Reading a nanobody interface on a Sphingopyxis reductase C-terminal domain, one candidate at a time

Our target is a reductase C-terminal domain-containing protein from Sphingopyxis, and this is the sequence we work with: MLNGANANARTAMAGISSGANELSLRGDPATGAFSVFCFRDRRLLAVESVNRPQDQRAARKLILTQGLTPDQARDEDADLRAITAVRQECIGA
The binder is a nanobody of 113 residues, numbered straight along the chain, and it begins as: QVQLQESGGGLVQPGGSLRLSCAASGTSFSHLYLGWYRQAPGKERELVASISLLDSLGYAESVEGRFTISRDNVKNTLYLQMNSLKPEDTAMYYCRDFIRDSWGQGTQVTVSS

A model of the two together, with the target as the first chain:
Amino acid sequence: MLNGANANARTAMAGISSGANELSLRGDPATGAFSVFCFRDRRLLAVESVNRPQDQRAARKLILTQGLTPDQARDEDADLRAITAVRQECIGA
Amino acid sequence: QVQLQESGGGLVQPGGSLRLSCAASGTSFSHLYLGWYRQAPGKERELVASISLLDSLGYAESVEGRFTISRDNVKNTLYLQMNSLKPEDTAMYYCRDFIRDSWGQGTQVTVSS
């Protein structure tokens, strides 16, 4: 515990990982920037991140809409925000 | 490079307690996602308890209220406290590092009257 400032690593969590039985890793732990996407039976339960705020910005909507697959979660070329936007458009039609 | 070694298994009567340990060498436990699995003879390996990167805890329904997972990042050790043991808890218990996809060799727990 130090002087109130912590700049080493930024962590964030969306959802609750209890009950997860499959994890997808997005990013690279060796670089210090990665997220763990926690699934149960292919349903996304939680996203836990170290130094990846971009994953967290999409995380709550991904959990609510359930459109993300474990393969898409680990694919850094997949645009997580686009996945949520397409699902909303389909629902609205 | 990560070496995981379980210990603390043994033979215990129903209702008894054991504490399993999993020691890591070669790297720090910080920012790891860790868990305990078990495998009874003839059954698939199943997740028993997990502790996430951010210390969120998960338990299988069959052990909730009886087992407690914890870690000590200074000692690089993961623990599983097992209370109120039942014969159906008999299994080989393994620790796992989810991030590096590493497993220990396992420690046998036998609950028998």

Everything here is computed, not measured: a structure prediction model supplies the poses, and its interface score, not an assay, decides how each candidate fares. Whether any of these proteins really binds is unknown.

Let me walk you over the site. The target offers an oily strand surface, with L23, F34, V36 and C38 on one part and T11, A12 and M13 on another. Beside it sit the acidic E48 and a small polar loop, S17 to A20. P29 lies in a helix at the edge.

In the starting pose, binder Y33, in CDR1, rests on L23, V36 and C38. In CDR2, S52 hydrogen-bonds to E48, L53 covers F34 and V36 while its backbone also bonds to E48, L54 sits against T11, M13 and E48, and S56 bonds to S17. In CDR3, F98 touches L23 and I99 touches P29.

The first candidate carries L53→K + I99→V. Judged against the parent sequence, its predicted hold on the target is looser. L53 had been covering F34 and V36, and I99 had been against P29; the model gives no dependable new position for either replacement. A charged lysine probably suits that oily patch poorly, though the pair can't be separated. The parent sequence stays.

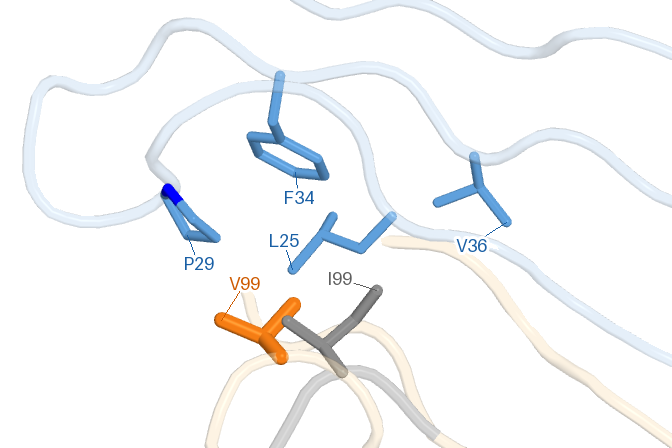
Close-up of I99→V near target residues L25, P29, F34 and V36, with the old side chain gray, the new one orange and the target blue. Throughout, dashed lines are the polar contacts of just the one model drawn; the text goes by what most predictions agree on, which may be fewer bonds.

Next comes H31→M + L54→N. According to the structural model, this pair decreases binding to the target. H31 had only light contact with A9, F34 and V50, whereas L54 was well seated on T11, M13 and E48. The variant's own contacts are too uncertain to read. Asparagine is more polar than leucine, a likely handicap beside M13. We keep the parent sequence.

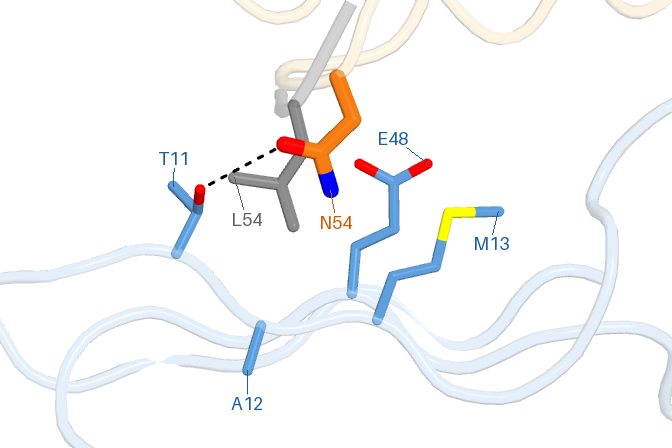
Close-up of L54→N beside target residues T11, A12, M13 and E48.

The third candidate is L53→V + L54→I + I99→Q. In this binder, the trio is predicted to reduce binding. Two edits keep an oily side chain and one, at the P29 contact, brings in a polar one. With no trustworthy pose, the contacts don't tell us which edit matters; valine's smaller size may leave F34 and V36 less well covered. Nothing is carried forward.

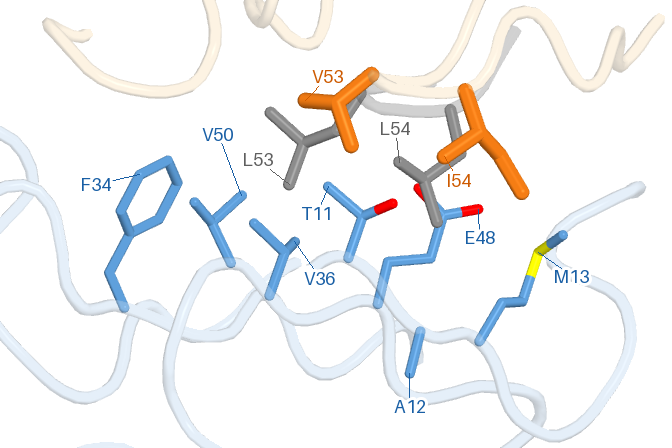
L53→V and L54→I, laid onto the earlier design's pose, near target residues T11, M13, F34, V36 and E48.

Now S52→D + L54→G. Were the binder to take on these edits, the predicted result would be a loss of binding. The parent's S52 bonds to E48, and L54 covers T11 and M13. Aspartate would bring a negative charge towards an acidic residue, and glycine has no side chain to cover anything, so both edits plausibly hurt. The model can't place the variant reliably, and the parent sequence stands.

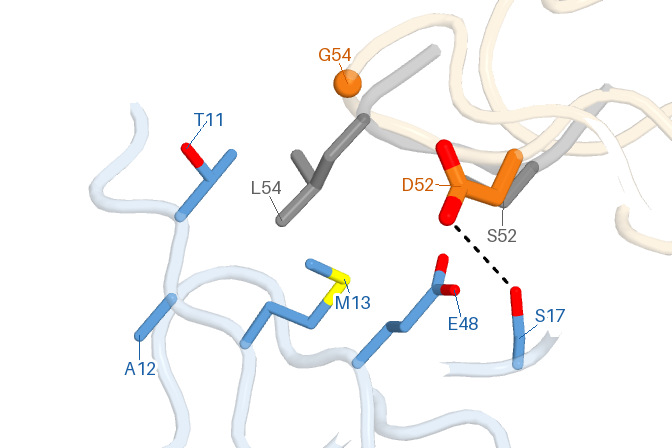
Close-up of S52→D and L54→G near target residues T11, M13, S17 and E48.

Take Y33→N + S52→I. Judged against the parent sequence, this variant's predicted hold is far looser. Y33 had laid its ring over L23, V36 and C38, while S52 held E48. Asparagine has no ring, and isoleucine's side chain cannot hydrogen-bond, so both old interactions are probably compromised. That is inference, since the new pose is unclear. The edits are dropped.

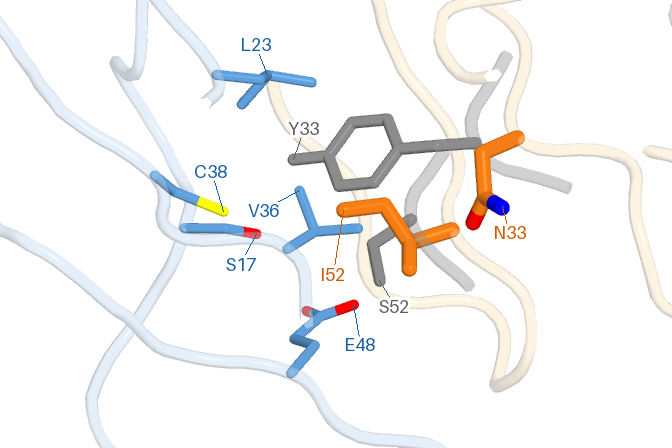
Y33→N and S52→I, laid onto the earlier design's pose, near target residues L23, V36, C38 and E48.

With S52→N + F98→I, the structural model predicts a large decrease in binding to the target. Asparagine can still hydrogen-bond, but it is larger than the serine that met E48. Isoleucine stays oily but loses the aromatic ring that touched L23. No reliable contacts emerge for either, so the size of the drop isn't really explained. The parent sequence continues.

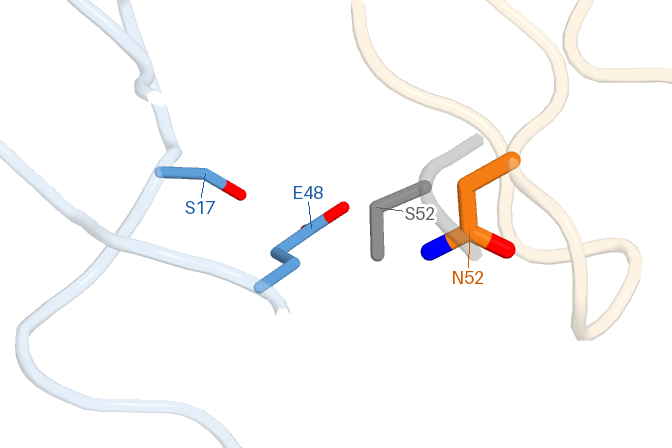
Close-up of S52→N near target residues S17 and E48.

The next candidate pairs L53→E + F98→I. In this binder, the two edits are predicted to reduce binding severely. L53 lies over F34 and V36, with E48 close by. A glutamate there would set a negative charge among oily side chains and near another acid, a likely double penalty. F98→I is along for the ride, so blame stays shared. We go back to the parent sequence.

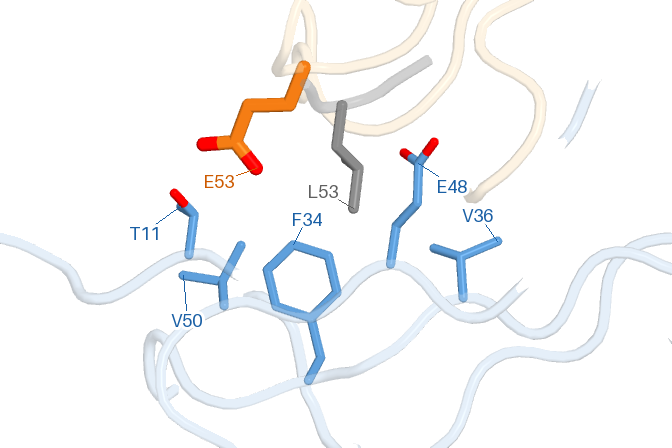
L53→E, laid onto the earlier design's pose, near target residues F34, V36, E48 and V50.

Here is a bolder one: Y33→R + S52→W + F98→W. Were the binder to take on all three, the predicted result would be a severe loss of binding. Arginine replaces the ring over L23, V36 and C38, and a big tryptophan replaces the small serine facing E48. The charge at 33 and the bulk at 52 are both plausible culprits, but the model offers no firm pose to choose between them. None is kept.

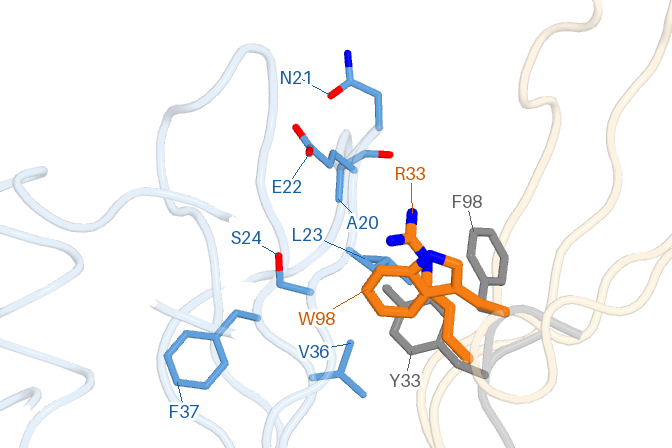
Y33→R and F98→W, laid onto the earlier design's pose, near target residues A20, L23, V36 and F37.

Then S52→E + L53→F. Judged against the parent sequence, the variant's predicted hold on the target is much looser. Glutamate puts negative charge where serine had bonded to the acidic E48, so repulsion is a fair guess. Phenylalanine keeps position 53 oily but makes it bulkier. Their new contacts remain unresolved, and the parent sequence is unchanged.

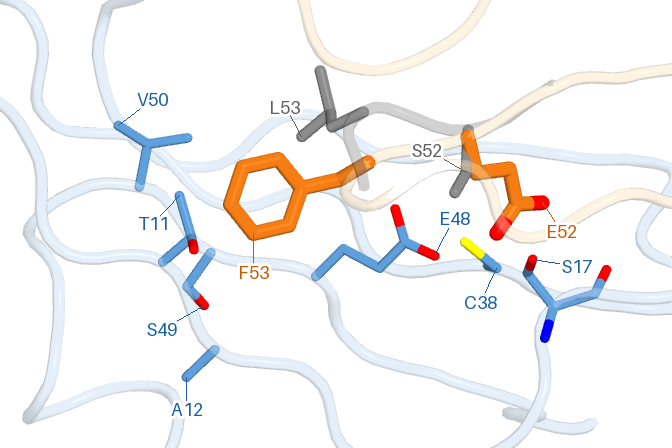
S52→E and L53→F, laid onto the earlier design's pose, near target residues S17, C38, E48 and V50.

Consider Y33→S + L53→F + L57→F. According to the structural model, this trio decreases binding to the target. Serine is far too small to replace the tyrosine ring over L23, V36 and C38, which may account for part of the loss. L57 had only grazed S18, so less was at stake there. The variant's pose is again uncertain, and the parent sequence remains.

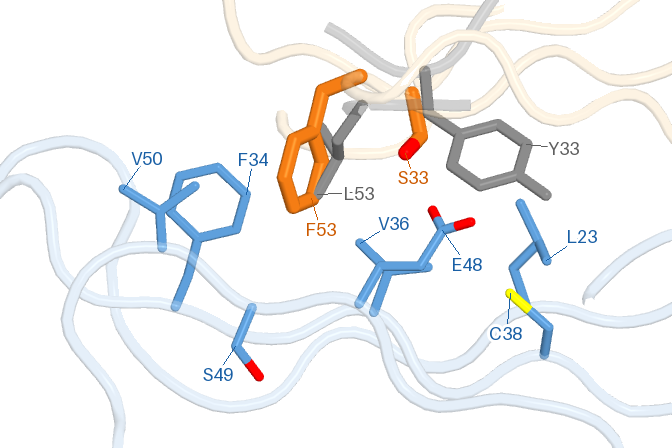
Close-up of Y33→S and L53→F near target residues L23, F34, V36, C38 and E48.

Now S52→W + G58→S. In this binder, the pair is predicted to cut binding sharply. G58 made only slight contact with S18, while S52 had the bond to E48. Tryptophan is much larger than serine and probably crowds that spot, though the model doesn't show us a pose we can rely on. Neither edit goes forward.

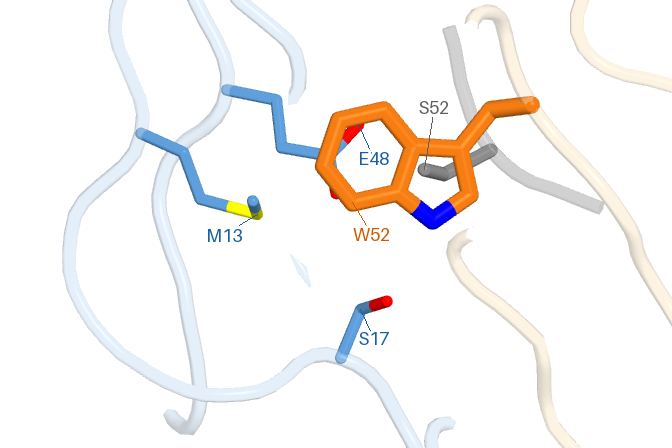
S52→W, laid onto the earlier design's pose, near target residues M13, S17 and E48.

The following candidate is S56→N + G58→E + I99→L. Were the binder to take on these edits, the predicted result would be a large improvement in binding. N56 hydrogen-bonds to both S17 and S18, where S56 reached only S17. E58 rests on S18, and its side chain bonds to the backbone of G19. L99 leaves P29 for V36. The whole pose shifts, and Y33 gives up C38. The added polar contacts with the loop likely help, but the three edits arrive together. All three enter the parent sequence.

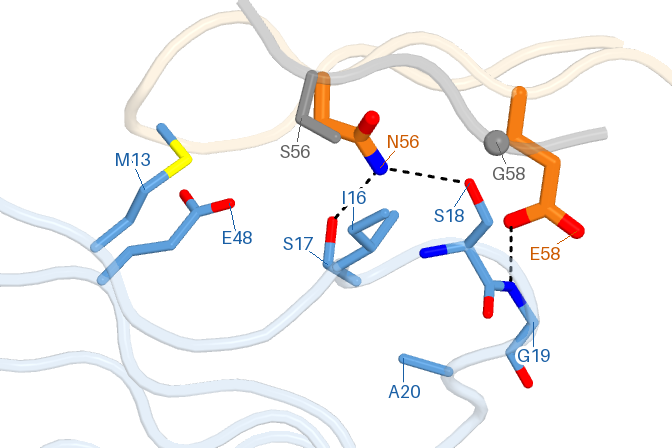
Close-up of S56→N and G58→E near target residues S17, S18, G19 and A20.

On that new background we try S52→H + L54→F + F98→Y. Judged against the parent sequence, its predicted hold is far looser. H52 turns from E48 to S17, and N56 loses its bonds to S17 and S18. L53's backbone bond to E48 goes too. F54 gains V50 but loses A12 and its own backbone bond to E48; Y98 still touches L23. The larger side chains in CDR2 probably disturb the loop's fit. The parent sequence stays as it was.

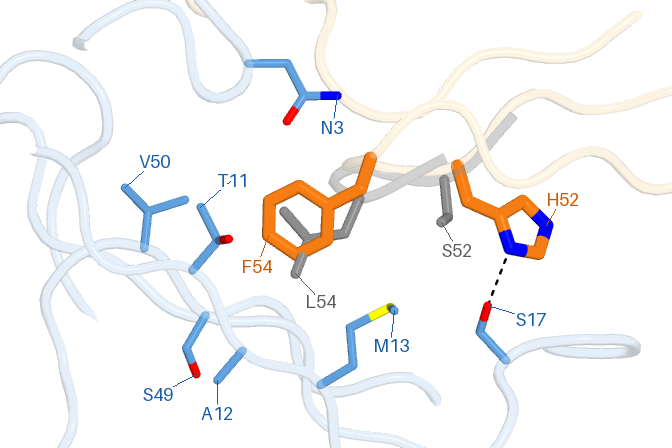
Close-up of S52→H and L54→F near target residues T11, M13, S17 and V50.

Next, Y33→F + F98→R. According to the structural model, this pair increases binding to the target. F33 keeps L23 and V36 and regains C38, while R98 exchanges the L23 contact for a side-chain hydrogen bond to the backbone of A20. Keeping the ring while adding a polar contact is a reasonable explanation, though we can't divide the credit. Both edits join the parent sequence.

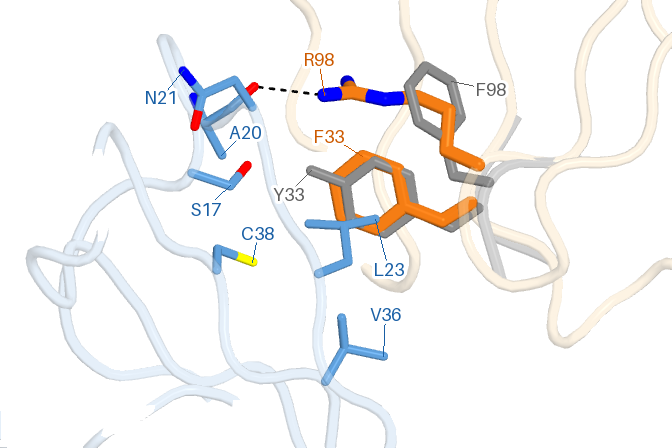
Close-up of Y33→F and F98→R near target residues A20, L23, V36 and C38.

From there, F33→D + L54→K + N56→Q. In this binder, the trio is predicted to reduce binding drastically. Aspartate and lysine put charges at two positions where oily side chains had met L23, V36, C38, T11, A12 and M13, a probable mismatch. Glutamine resembles asparagine but is longer, and whether it keeps the serine bonds can't be read from so uncertain a pose. The edits are set aside.

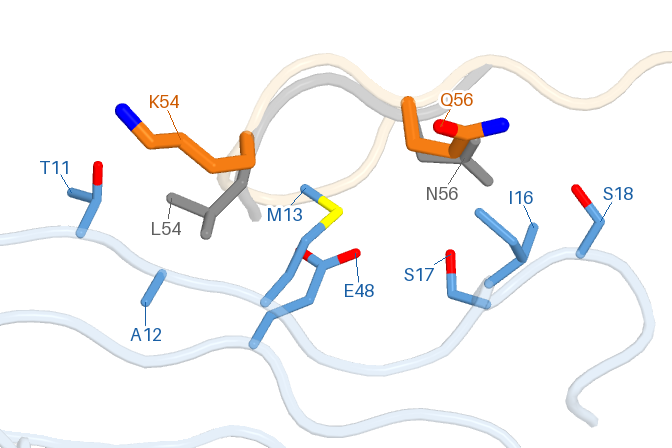
L54→K and N56→Q, laid onto the earlier design's pose, near target residues T11, M13, S17, S18 and E48.

Try H31→F + S52→I + N56→R. Were the binder to take on these edits, the predicted result would be a heavy loss of binding. H31 now sits on F34, S52 still bonds to E48, and N56 holds S17 and S18. Isoleucine's side chain can't replace the serine's hydrogen bond, which may be part of the cost. The rest stays unexplained without a settled pose. The parent sequence holds.

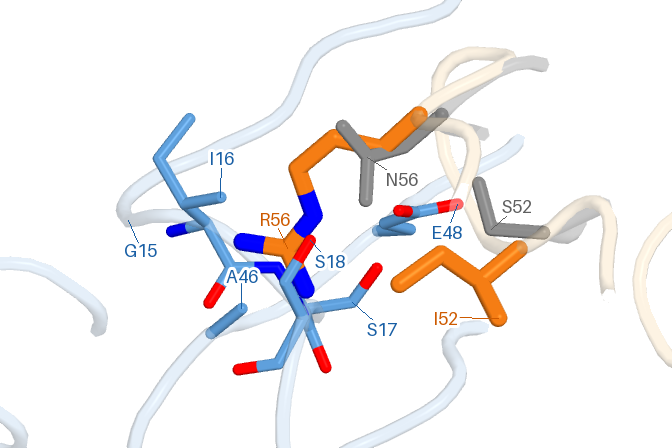
S52→I and N56→R, laid onto the earlier design's pose, near target residues S17, S18 and E48.

Finally, L54→Y + R98→V + R100→D. Judged against the parent sequence, this variant's predicted hold is far looser. Valine's side chain cannot make the hydrogen bond that R98 gives the A20 backbone, a likely cost. Tyrosine is bulkier than the leucine on T11, A12 and M13, and R100 had only brushed P29. No clear pose apportions the loss, and the edits are discarded.

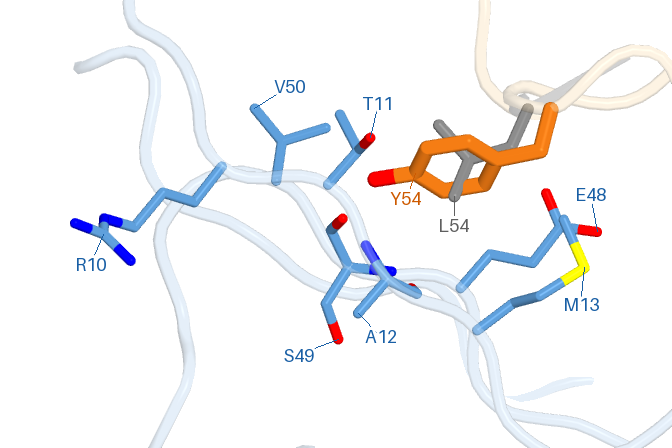
L54→Y, laid onto the earlier design's pose, near target residues T11, M13, E48 and V50.

So the overall best is the parent sequence that entered that last comparison, carrying S56→N, G58→E, I99→L, Y33→F and F98→R. It is predicted to bind far better than the start, with a confidently modelled interface: QVQLQESGGGLVQPGGSLRLSCAASGTSFSHLFLGWYRQAPGKERELVASISLLDNLEYAESVEGRFTISRDNVKNTLYLQMNSLKPEDTAMYYCRDRLRDSWGQGTQVTVSS

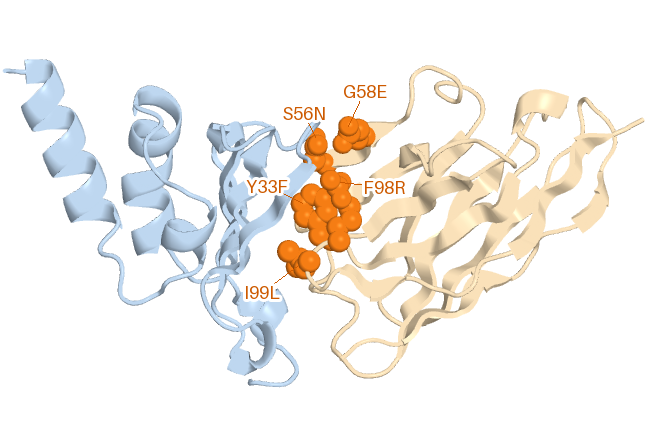
The whole final complex, target pale blue and binder pale orange, with the side chains that differ from the start as orange spheres.

What does this target want from a binder? The predictions favor an aromatic side chain at 33, over L23, V36 and C38; asparagine, serine, arginine and aspartate there all sit in losing candidates. They favor keeping serine at 52, facing E48. Acidic, oily and bulky replacements all lose, as does asparagine, though always in company.

Leucine is the safest choice at 53 and 54. The first covers F34, the second T11, A12 and M13, and both backbones bond to E48. Charged, smaller and aromatic replacements all appear in losing sets, so oiliness alone doesn't seem to be enough.

Around the S17 to A20 loop, the predictions favor polar side chains that can hydrogen-bond: asparagine at 56, glutamate at 58 and arginine at 98. At 99, leucine, resting on L23 and V36 in the final pose, is the one replacement found in a winning set. Avoid charge on the oily strands, and avoid bulk or acid beside E48. Since no edit was ever tested alone, treat each of these as a well-supported guess, not a settled rule.